The target was a protein of the S-Ena type of appendage, a fibre found on bacterial endospores. Its sequence was: MCNSQNRDYCCCPSPQIIQEKICGNFRLQEGTSFEVWNAVTDTGVIQGTFEIFSSSINEGVLPITGTINPGAIVITASPGNSVTSTILNPTSFNIEGEQNDSGTYCITLYKRIPQ

The site spanned several strands and neighbouring loops, where small hydrophobic and polar side chains lay alongside glutamates. The starting design was a 94-residue minibinder: GLSEKAKELIKELVEKYVKRIKRILDRNGYSAEIEVEYDEEAEGEPLEEPEKEEDEVYVAGYKIKFKAENEDALKILEQFFRLLLKEIKKILNN

Computed backbone of the complex, before any changes:
Amino acid sequence: MCNSQNRDYCCCPSPQIIQEKICGNFRLQEGTSFEVWNAVTDTGVIQGTFEIFSSSINEGVLPITGTINPGAIVITASPGNSVTSTILNPTSFNIEGEQNDSGTYCITLYKRIPQ
Amino acid sequence: GLSEKAKELIKELVEKYVKRIKRILDRNGYSAEIEVEYDEEAEGEPLEEPEKEEDEVYVAGYKIKFKAENEDALKILEQFFRLLLKEIKKILNN
């Protein structure tokens, strides 16, 4: 195992990073938060990309809102549009909207595999 | 009435935005105060509560005051009120 003898051929083990992608459909209920993902049940995540697509048929007055922690990052999607955000060391992702707002979410997670 | 419909839409917008903001802040454990006042005759306190630069919003007869000690909570509040103003502008422009 060596790290500085040849940059093209490093014999030190590289950290293993895997990518997981989770997508699903949703139909929201006003007054409730849809918890899409939480780091408590899915450990080892070092980076996440969170996407919301709002169906073009949605008629709500407010756009669909996603909240990503930490940092209380807010993303919004209007009908027919998608929005995405990439966050380091995310801990949770929630979606809120009006009654019967529908759409699709996609989460791309990068995980470090423990050695 | 004619602009009465716009007033009803704006009232619905303000109420829904404030409820959603409060729900999000509460879920994340942030402490914040949001106070909404409305003066239909626009005679109310004029537009100046000038002491608080970014913690007051005046729009369409509404005066919305907010206060939070956490910077992330303030960012949430600012983002949502910016969205609210954008939607109200759409209503006012037909």

Binder helix 1 met the target from Val61 and Leu62 to Asn69, with salt bridges from Lys16 to target Glu98 and from Arg27 to target Glu96. Helix 2 rested against target Thr65, Gly71, Ala72, Val74 and Thr76. Each mutant carried one swap made on the running best. All structures and effects on affinity were inferred from computational predictions, and none was measured.

## Mutant 1: K89E

The K89E swap in helix 2 left predicted affinity about the same. Neither lysine nor glutamate made steady contact with the target, which probably explained the tolerance of a reversed charge. The starting design remained the running best.

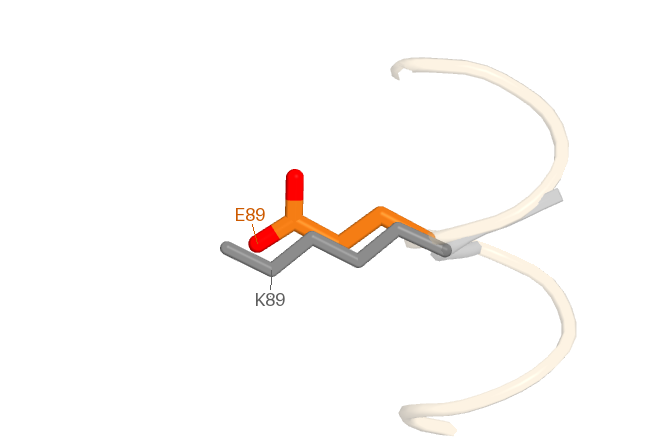
K89E, with the old side chain gray and the new one orange; target residues, blue in close-ups, were too distant to draw here. Each close-up shows one of several predicted models, with close polar atoms joined by dashes; the text follows the consensus of the predictions, so the two can differ.

## Mutant 2: Q79E

Predicted affinity held steady with Q79E, and the swap was not kept. Gln79 in helix 2 had rested against target Val74, whereas glutamate found no lasting partner. That contact therefore appeared dispensable.

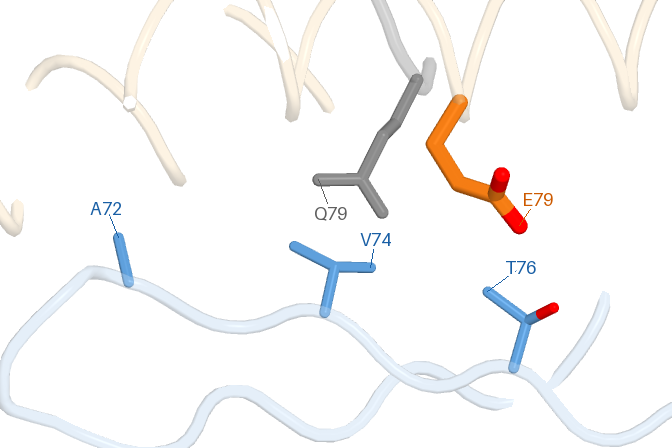
Q79E with target Ala72, Val74 and Thr76.

## Mutant 3: F80I

F80I increased predicted affinity, and this mutant became the running best. Phe80 in helix 2 had lain against target Thr65 and Val74, but the smaller isoleucine only grazed Val74. On helix 1, Arg23 gained contact with target Thr32 and Glu96, and Ile24 with target Thr67, although Arg27 lost its salt bridge to Glu96. Removing the bulky ring may have let helix 1 settle more closely on the strands.

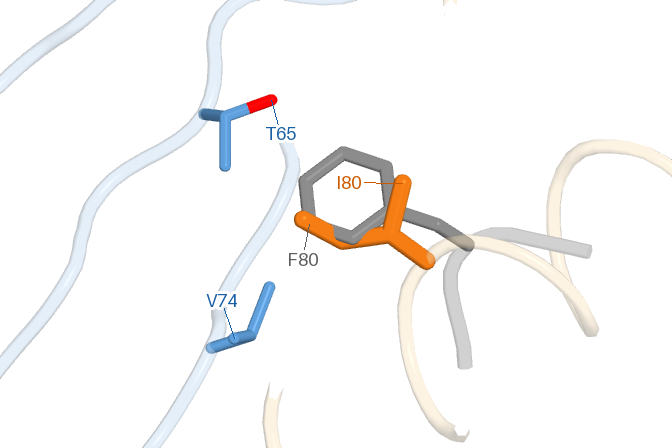
F80I with target Thr65 and Val74.

## Mutant 4: R23N

R23N made no appreciable difference to predicted affinity and was set aside. Arg23 in helix 1 had touched target Gly31 and Thr32 and formed a salt bridge with Glu96. The shorter, neutral asparagine reached only Gly31, suggesting that this salt bridge contributed little on balance.

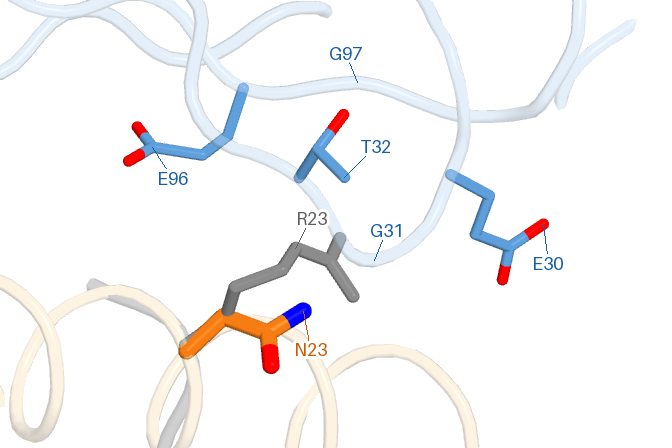
R23N with target Glu30, Gly31, Thr32, Glu96 and Gly97.

## Mutant 5: L83W

With L83W, predicted affinity decreased, so leucine stayed. Leu83 in helix 2 had only brushed target Thr76, while tryptophan lay against Pro63 and Thr76 and hydrogen-bonded to the latter. Binder Glu12 also gained target Val61, but binder Arg23, Ile24 and Asp72 parted from target Thr32, Thr67 and Ala72, respectively. The large ring may have won local contacts at the expense of the wider fit.

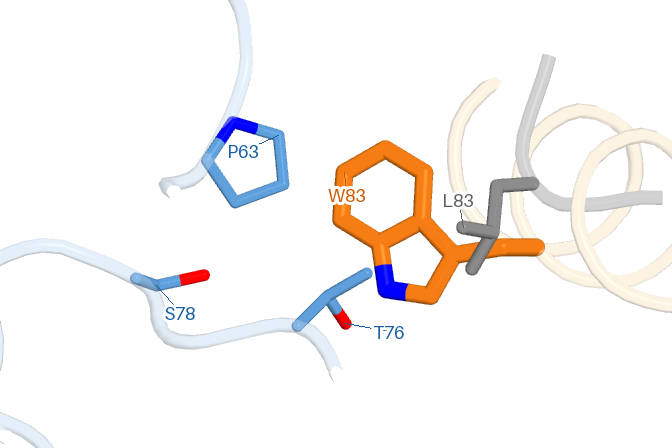
L83W with target Pro63, Thr76 and Ser78.

## Mutant 6: K19R

Predicted affinity was essentially unchanged by K19R, which was not carried forward. Lys19 in helix 1 had only skimmed target Glu30, and arginine kept the charge without engaging the target steadily. Binder Ile24 lost contact with target Thr67 at no evident cost.

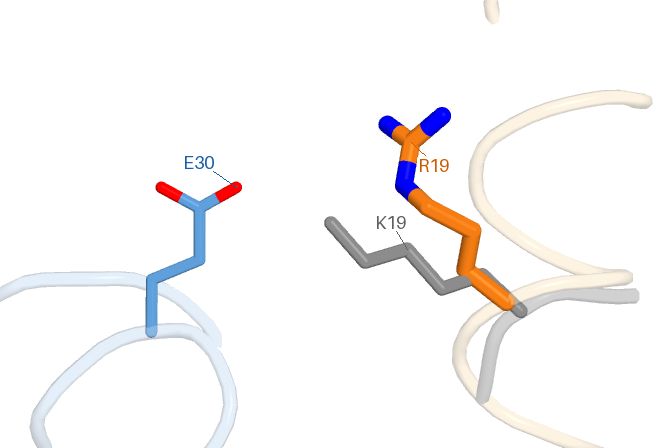
K19R with target Glu30.

## Mutant 7: E49L

An increase in predicted affinity followed E49L, which joined F80I in the running best. Position 49 lay in a binder loop, with no steady target contact before or after. Elsewhere, new hydrogen bonds linked binder Asn28 to target Thr67 and binder Lys75 to the backbone of target Gly71. Removing a negative charge might have suited this acidic site, but the contacts did not show how the swap acted.

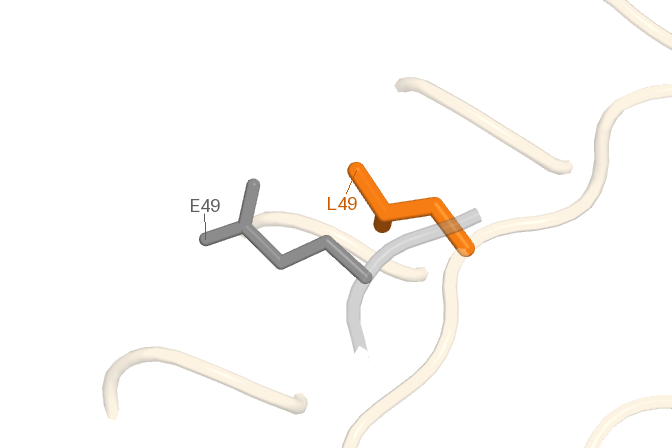
E49L, with the old binder laid onto the new pose and no target residue near enough to draw.

## Mutant 8: L83K

L83K decreased predicted affinity sharply and was discarded. Binder Leu83 had rested on target Thr76; with lysine, the binder could not be placed reliably, so its new contacts were unknown. A charged group may have been costly to bury beside this uncharged patch.

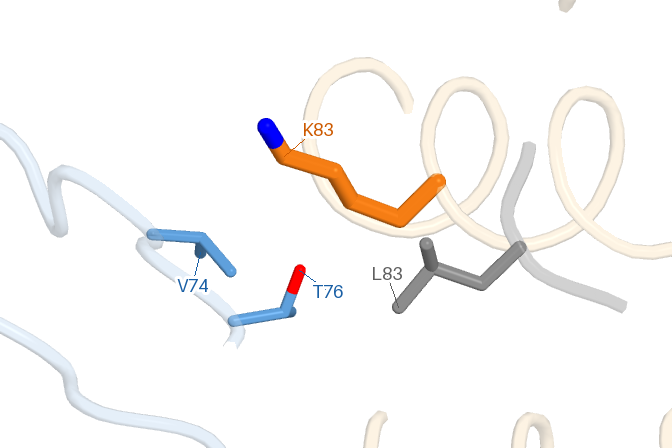
L83K with target Val74 and Thr76.

## Mutant 9: Y17W

The Y17W mutant roughly matched the running best in predicted affinity and did not replace it. Tyr17 in helix 1 had contacted target Leu62 and hydrogen-bonded to the Val61 backbone, whereas tryptophan only grazed Leu62. Binder Leu13, Lys16 and Leu83 gained contacts along the same target loop, perhaps compensating. Binder Asn28 lost its bond to target Thr67, and binder Asp72 its contact with target Ala72, so neither link seemed essential.

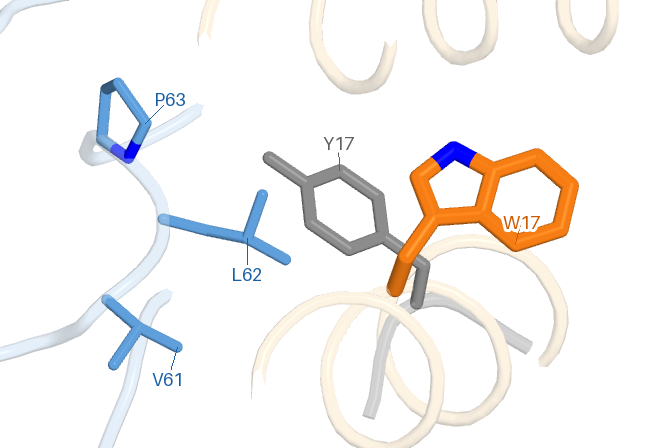
Y17W with target Val61, Leu62 and Pro63.

## Mutant 10: R27L

Predicted affinity decreased greatly with R27L, and arginine was retained in helix 1. Both side chains lay against target Ser33 and Asn94. Binder Lys16 gained target Val61, but binder Ile24, Asn28 and Asp72 lost their respective links to target Glu96, Thr67 and Ala72. A positive, hydrogen-bonding side chain probably suited these polar surroundings, near target Glu35 and Glu96, better than a hydrocarbon did.

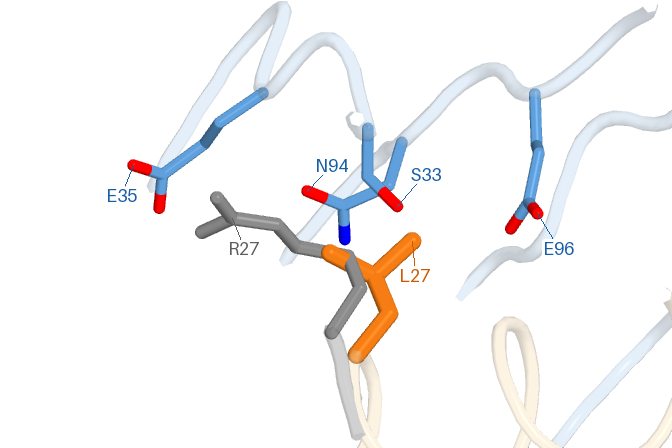
R27L with target Ser33, Glu35, Asn94 and Glu96.

## Mutant 11: N28S

N28S caused a large decrease in predicted affinity and was dropped. Asn28 in helix 1 had hydrogen-bonded to target Thr67, Asn69 and Asn94, and serine kept only the bond to Asn69. Binder Ile24 also lost target Thr65 and Glu96, and binder Asp72 lost target Ala72. A short hydroxyl apparently could not span the strands as the longer amide had.

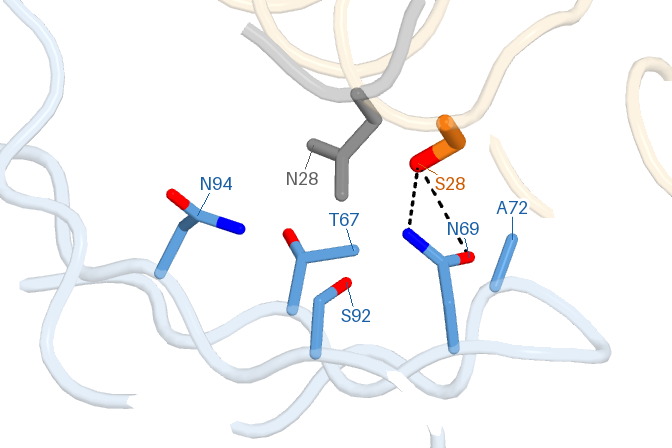
N28S with target Thr67, Asn69, Ala72, Ser92 and Asn94.

## Mutant 12: I76V

I76V strongly decreased predicted affinity, leaving the running best as it was. Ile76 in helix 2 had sat against target Ala72, but valine, one carbon smaller, made only glancing contact with Ala72 and Val74. Binder Asp72 and Lys75 lost their links to that target loop, while binder Tyr30 reached Ala72 and binder Arg27 gained links to target Glu35 and Asn94. Isoleucine's extra reach probably helped seat helix 2 against the small alanine.

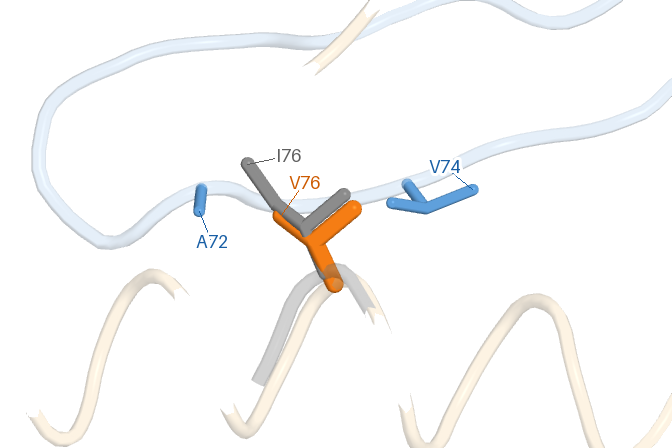
I76V with target Ala72 and Val74.

## Mutant 13: K75I

A steep decrease in predicted affinity accompanied K75I, which was not kept. Lys75 in helix 2 had hydrogen-bonded to the backbone of target Gly71, while isoleucine had no steady partner. Binder Asn28 and Asp72 lost target Thr67 and Ala72, respectively, although binder Arg27 again gained links to target Glu35 and Asn94. The loss of lysine's hydrogen bond, its charge, or both may have been responsible.

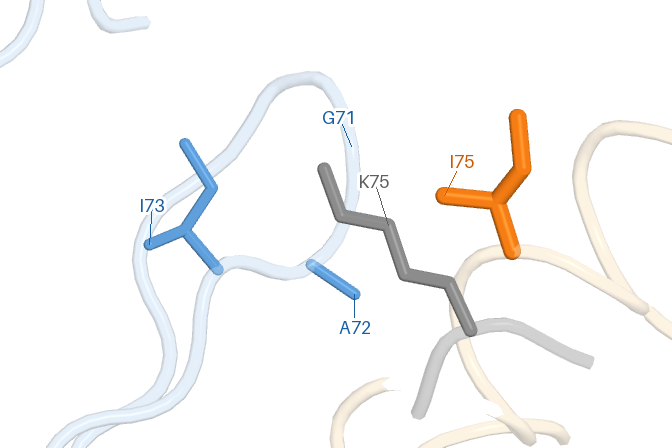
K75I with target Gly71, Ala72 and Ile73.

## Mutant 14: Q79P

Q79P left predicted affinity about level, and glutamine stayed. Proline preserved contact with target Val74 but gave up glutamine's hydrogen bonds to the Ala72 and Val74 backbone, and binder Lys75 lost its bond to target Gly71. Proline usually strains a helix, but new contacts from binder Tyr17 to target Val61 and binder Leu83 to target Pro63 may have offset any cost.

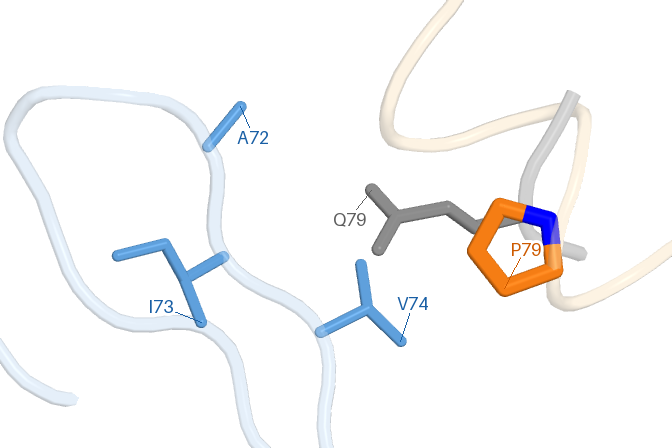
Q79P with target Ala72, Ile73 and Val74.

## Mutant 15: R23H

Predicted affinity decreased with R23H, so the swap was rejected. In the running best, Arg23 touched target Gly31 and Thr32, hydrogen-bonded to the Gly97 backbone and formed a salt bridge with Glu98. Histidine lay along target Gly31 to Ser33 and bonded instead to the Gly31 backbone and Glu96, while binder Asn28 lost target Thr67. Since neutral asparagine had been tolerated earlier, the ring's shape was a likelier cause than lost charge alone.

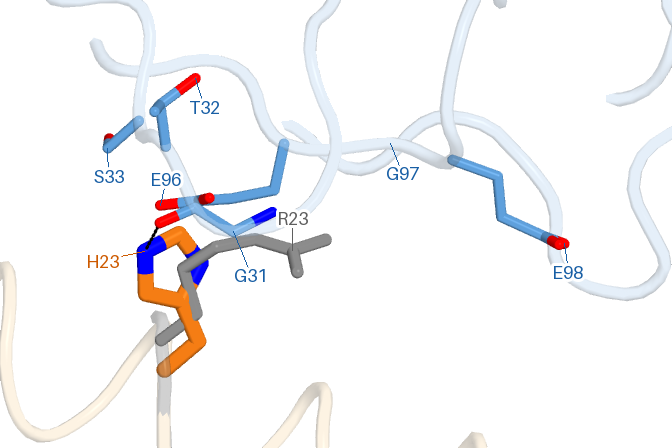
R23H with target Gly31 to Ser33 and Glu96 to Glu98.

## Mutant 16: I24L

I24L produced a large decrease in predicted affinity and was not adopted. Both isomers contacted target Thr65 and Glu96 from helix 1, and nothing changed elsewhere, so the contacts did not explain the result. Isoleucine's branching close to the backbone may have fitted this surface more exactly.

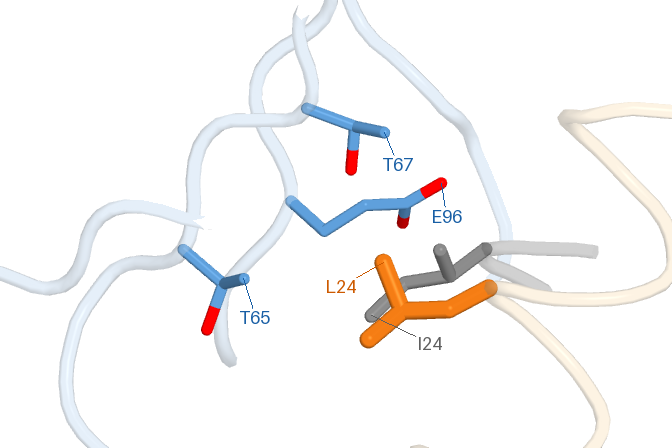
I24L with target Thr65, Thr67 and Glu96.

## Mutant 17: E87Q

Predicted affinity increased with E87Q, which entered the running best alongside F80I and E49L. Glu87 in helix 2 had only brushed target Val61, whereas glutamine hydrogen-bonded to its backbone. Binder Arg23 also gained contact with target Ser33. Unlike a carboxylate, an amide can donate a hydrogen bond and carries no charge to oppose an acidic site; either property may have helped.

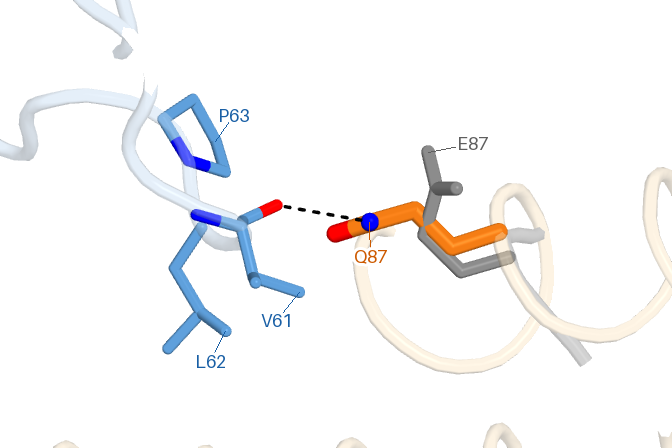
E87Q with target Val61, Leu62 and Pro63.

## Mutant 18: L83W

Made on the updated running best, L83W decreased predicted affinity sharply and was again discarded. Tryptophan exchanged leucine's contact with target Thr76 for Val61, Leu62 and Pro63. Binder Ile24 lost target Thr67, and binder Arg27 and Gln79 lost hydrogen bonds to the target backbone at Ser33 and Ala72, respectively. As before, added bulk appeared to disturb the seating of both helices.

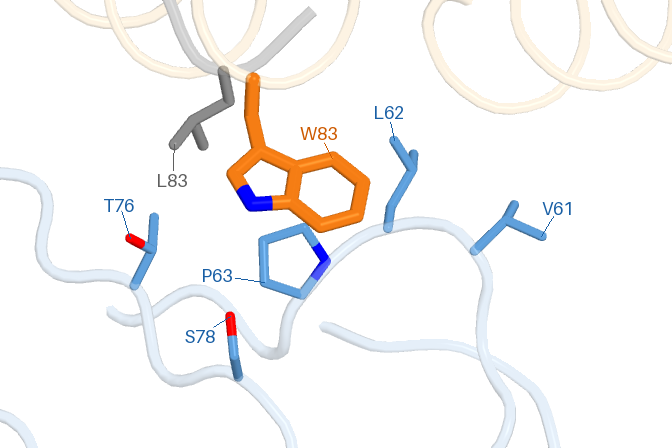
L83W with target Val61, Leu62, Pro63, Thr76 and Ser78.

## The best design and the target's preferences

Mutant 17, carrying E49L, F80I and E87Q, was the best overall, with a predicted affinity far above that of the starting design. Its sequence was: GLSEKAKELIKELVEKYVKRIKRILDRNGYSAEIEVEYDEEAEGEPLELPEKEEDEVYVAGYKIKFKAENEDALKILEQIFRLLLKQIKKILNN

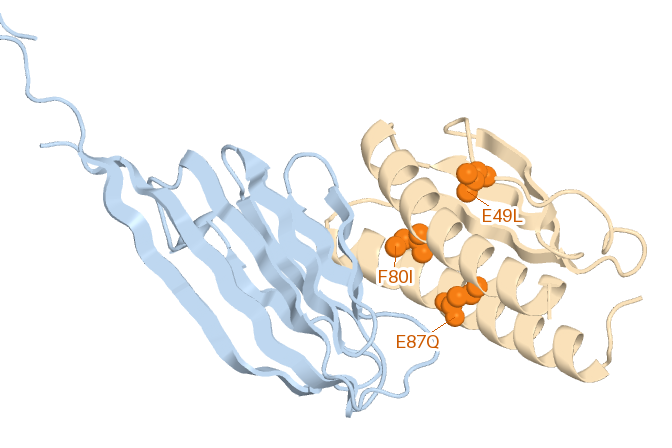
The whole final complex, with the target pale blue, the binder pale orange and the side chains changed by E49L, F80I and E87Q as orange spheres.

On binder helix 1, the predictions favored isoleucine at 24 against target Thr65, Thr67 and Glu96, arginine at 27 beside target Ser33 and Glu35, and asparagine at 28 bonding to target Asn69. Binder Lys16 and Arg20 engaged the target in both the starting and final designs but were never varied. Position 17 accepted either aromatic residue tried, and position 23 accepted arginine or asparagine but fared worse with histidine.

On helix 2, they favored lysine at 75 near target Gly71 and medium-sized aliphatic side chains along the uncharged stretch from target Ala72 to Thr76: isoleucine at 76, isoleucine over phenylalanine at 80, and leucine at 83. Glutamine was preferred to glutamate at 87, facing the backbone of target Val61, while position 79 was permissive. Away from the interface, leucine was preferred to glutamate at binder position 49, for uncertain reasons.

The predictions argued against a bulky ring or lysine at binder position 83, hydrophobic replacements for Arg27 or Lys75, and shorter or differently branched side chains at 24, 28 and 76. Overall, they appeared to favor side chains that kept both helices seated over those that merely added local contacts.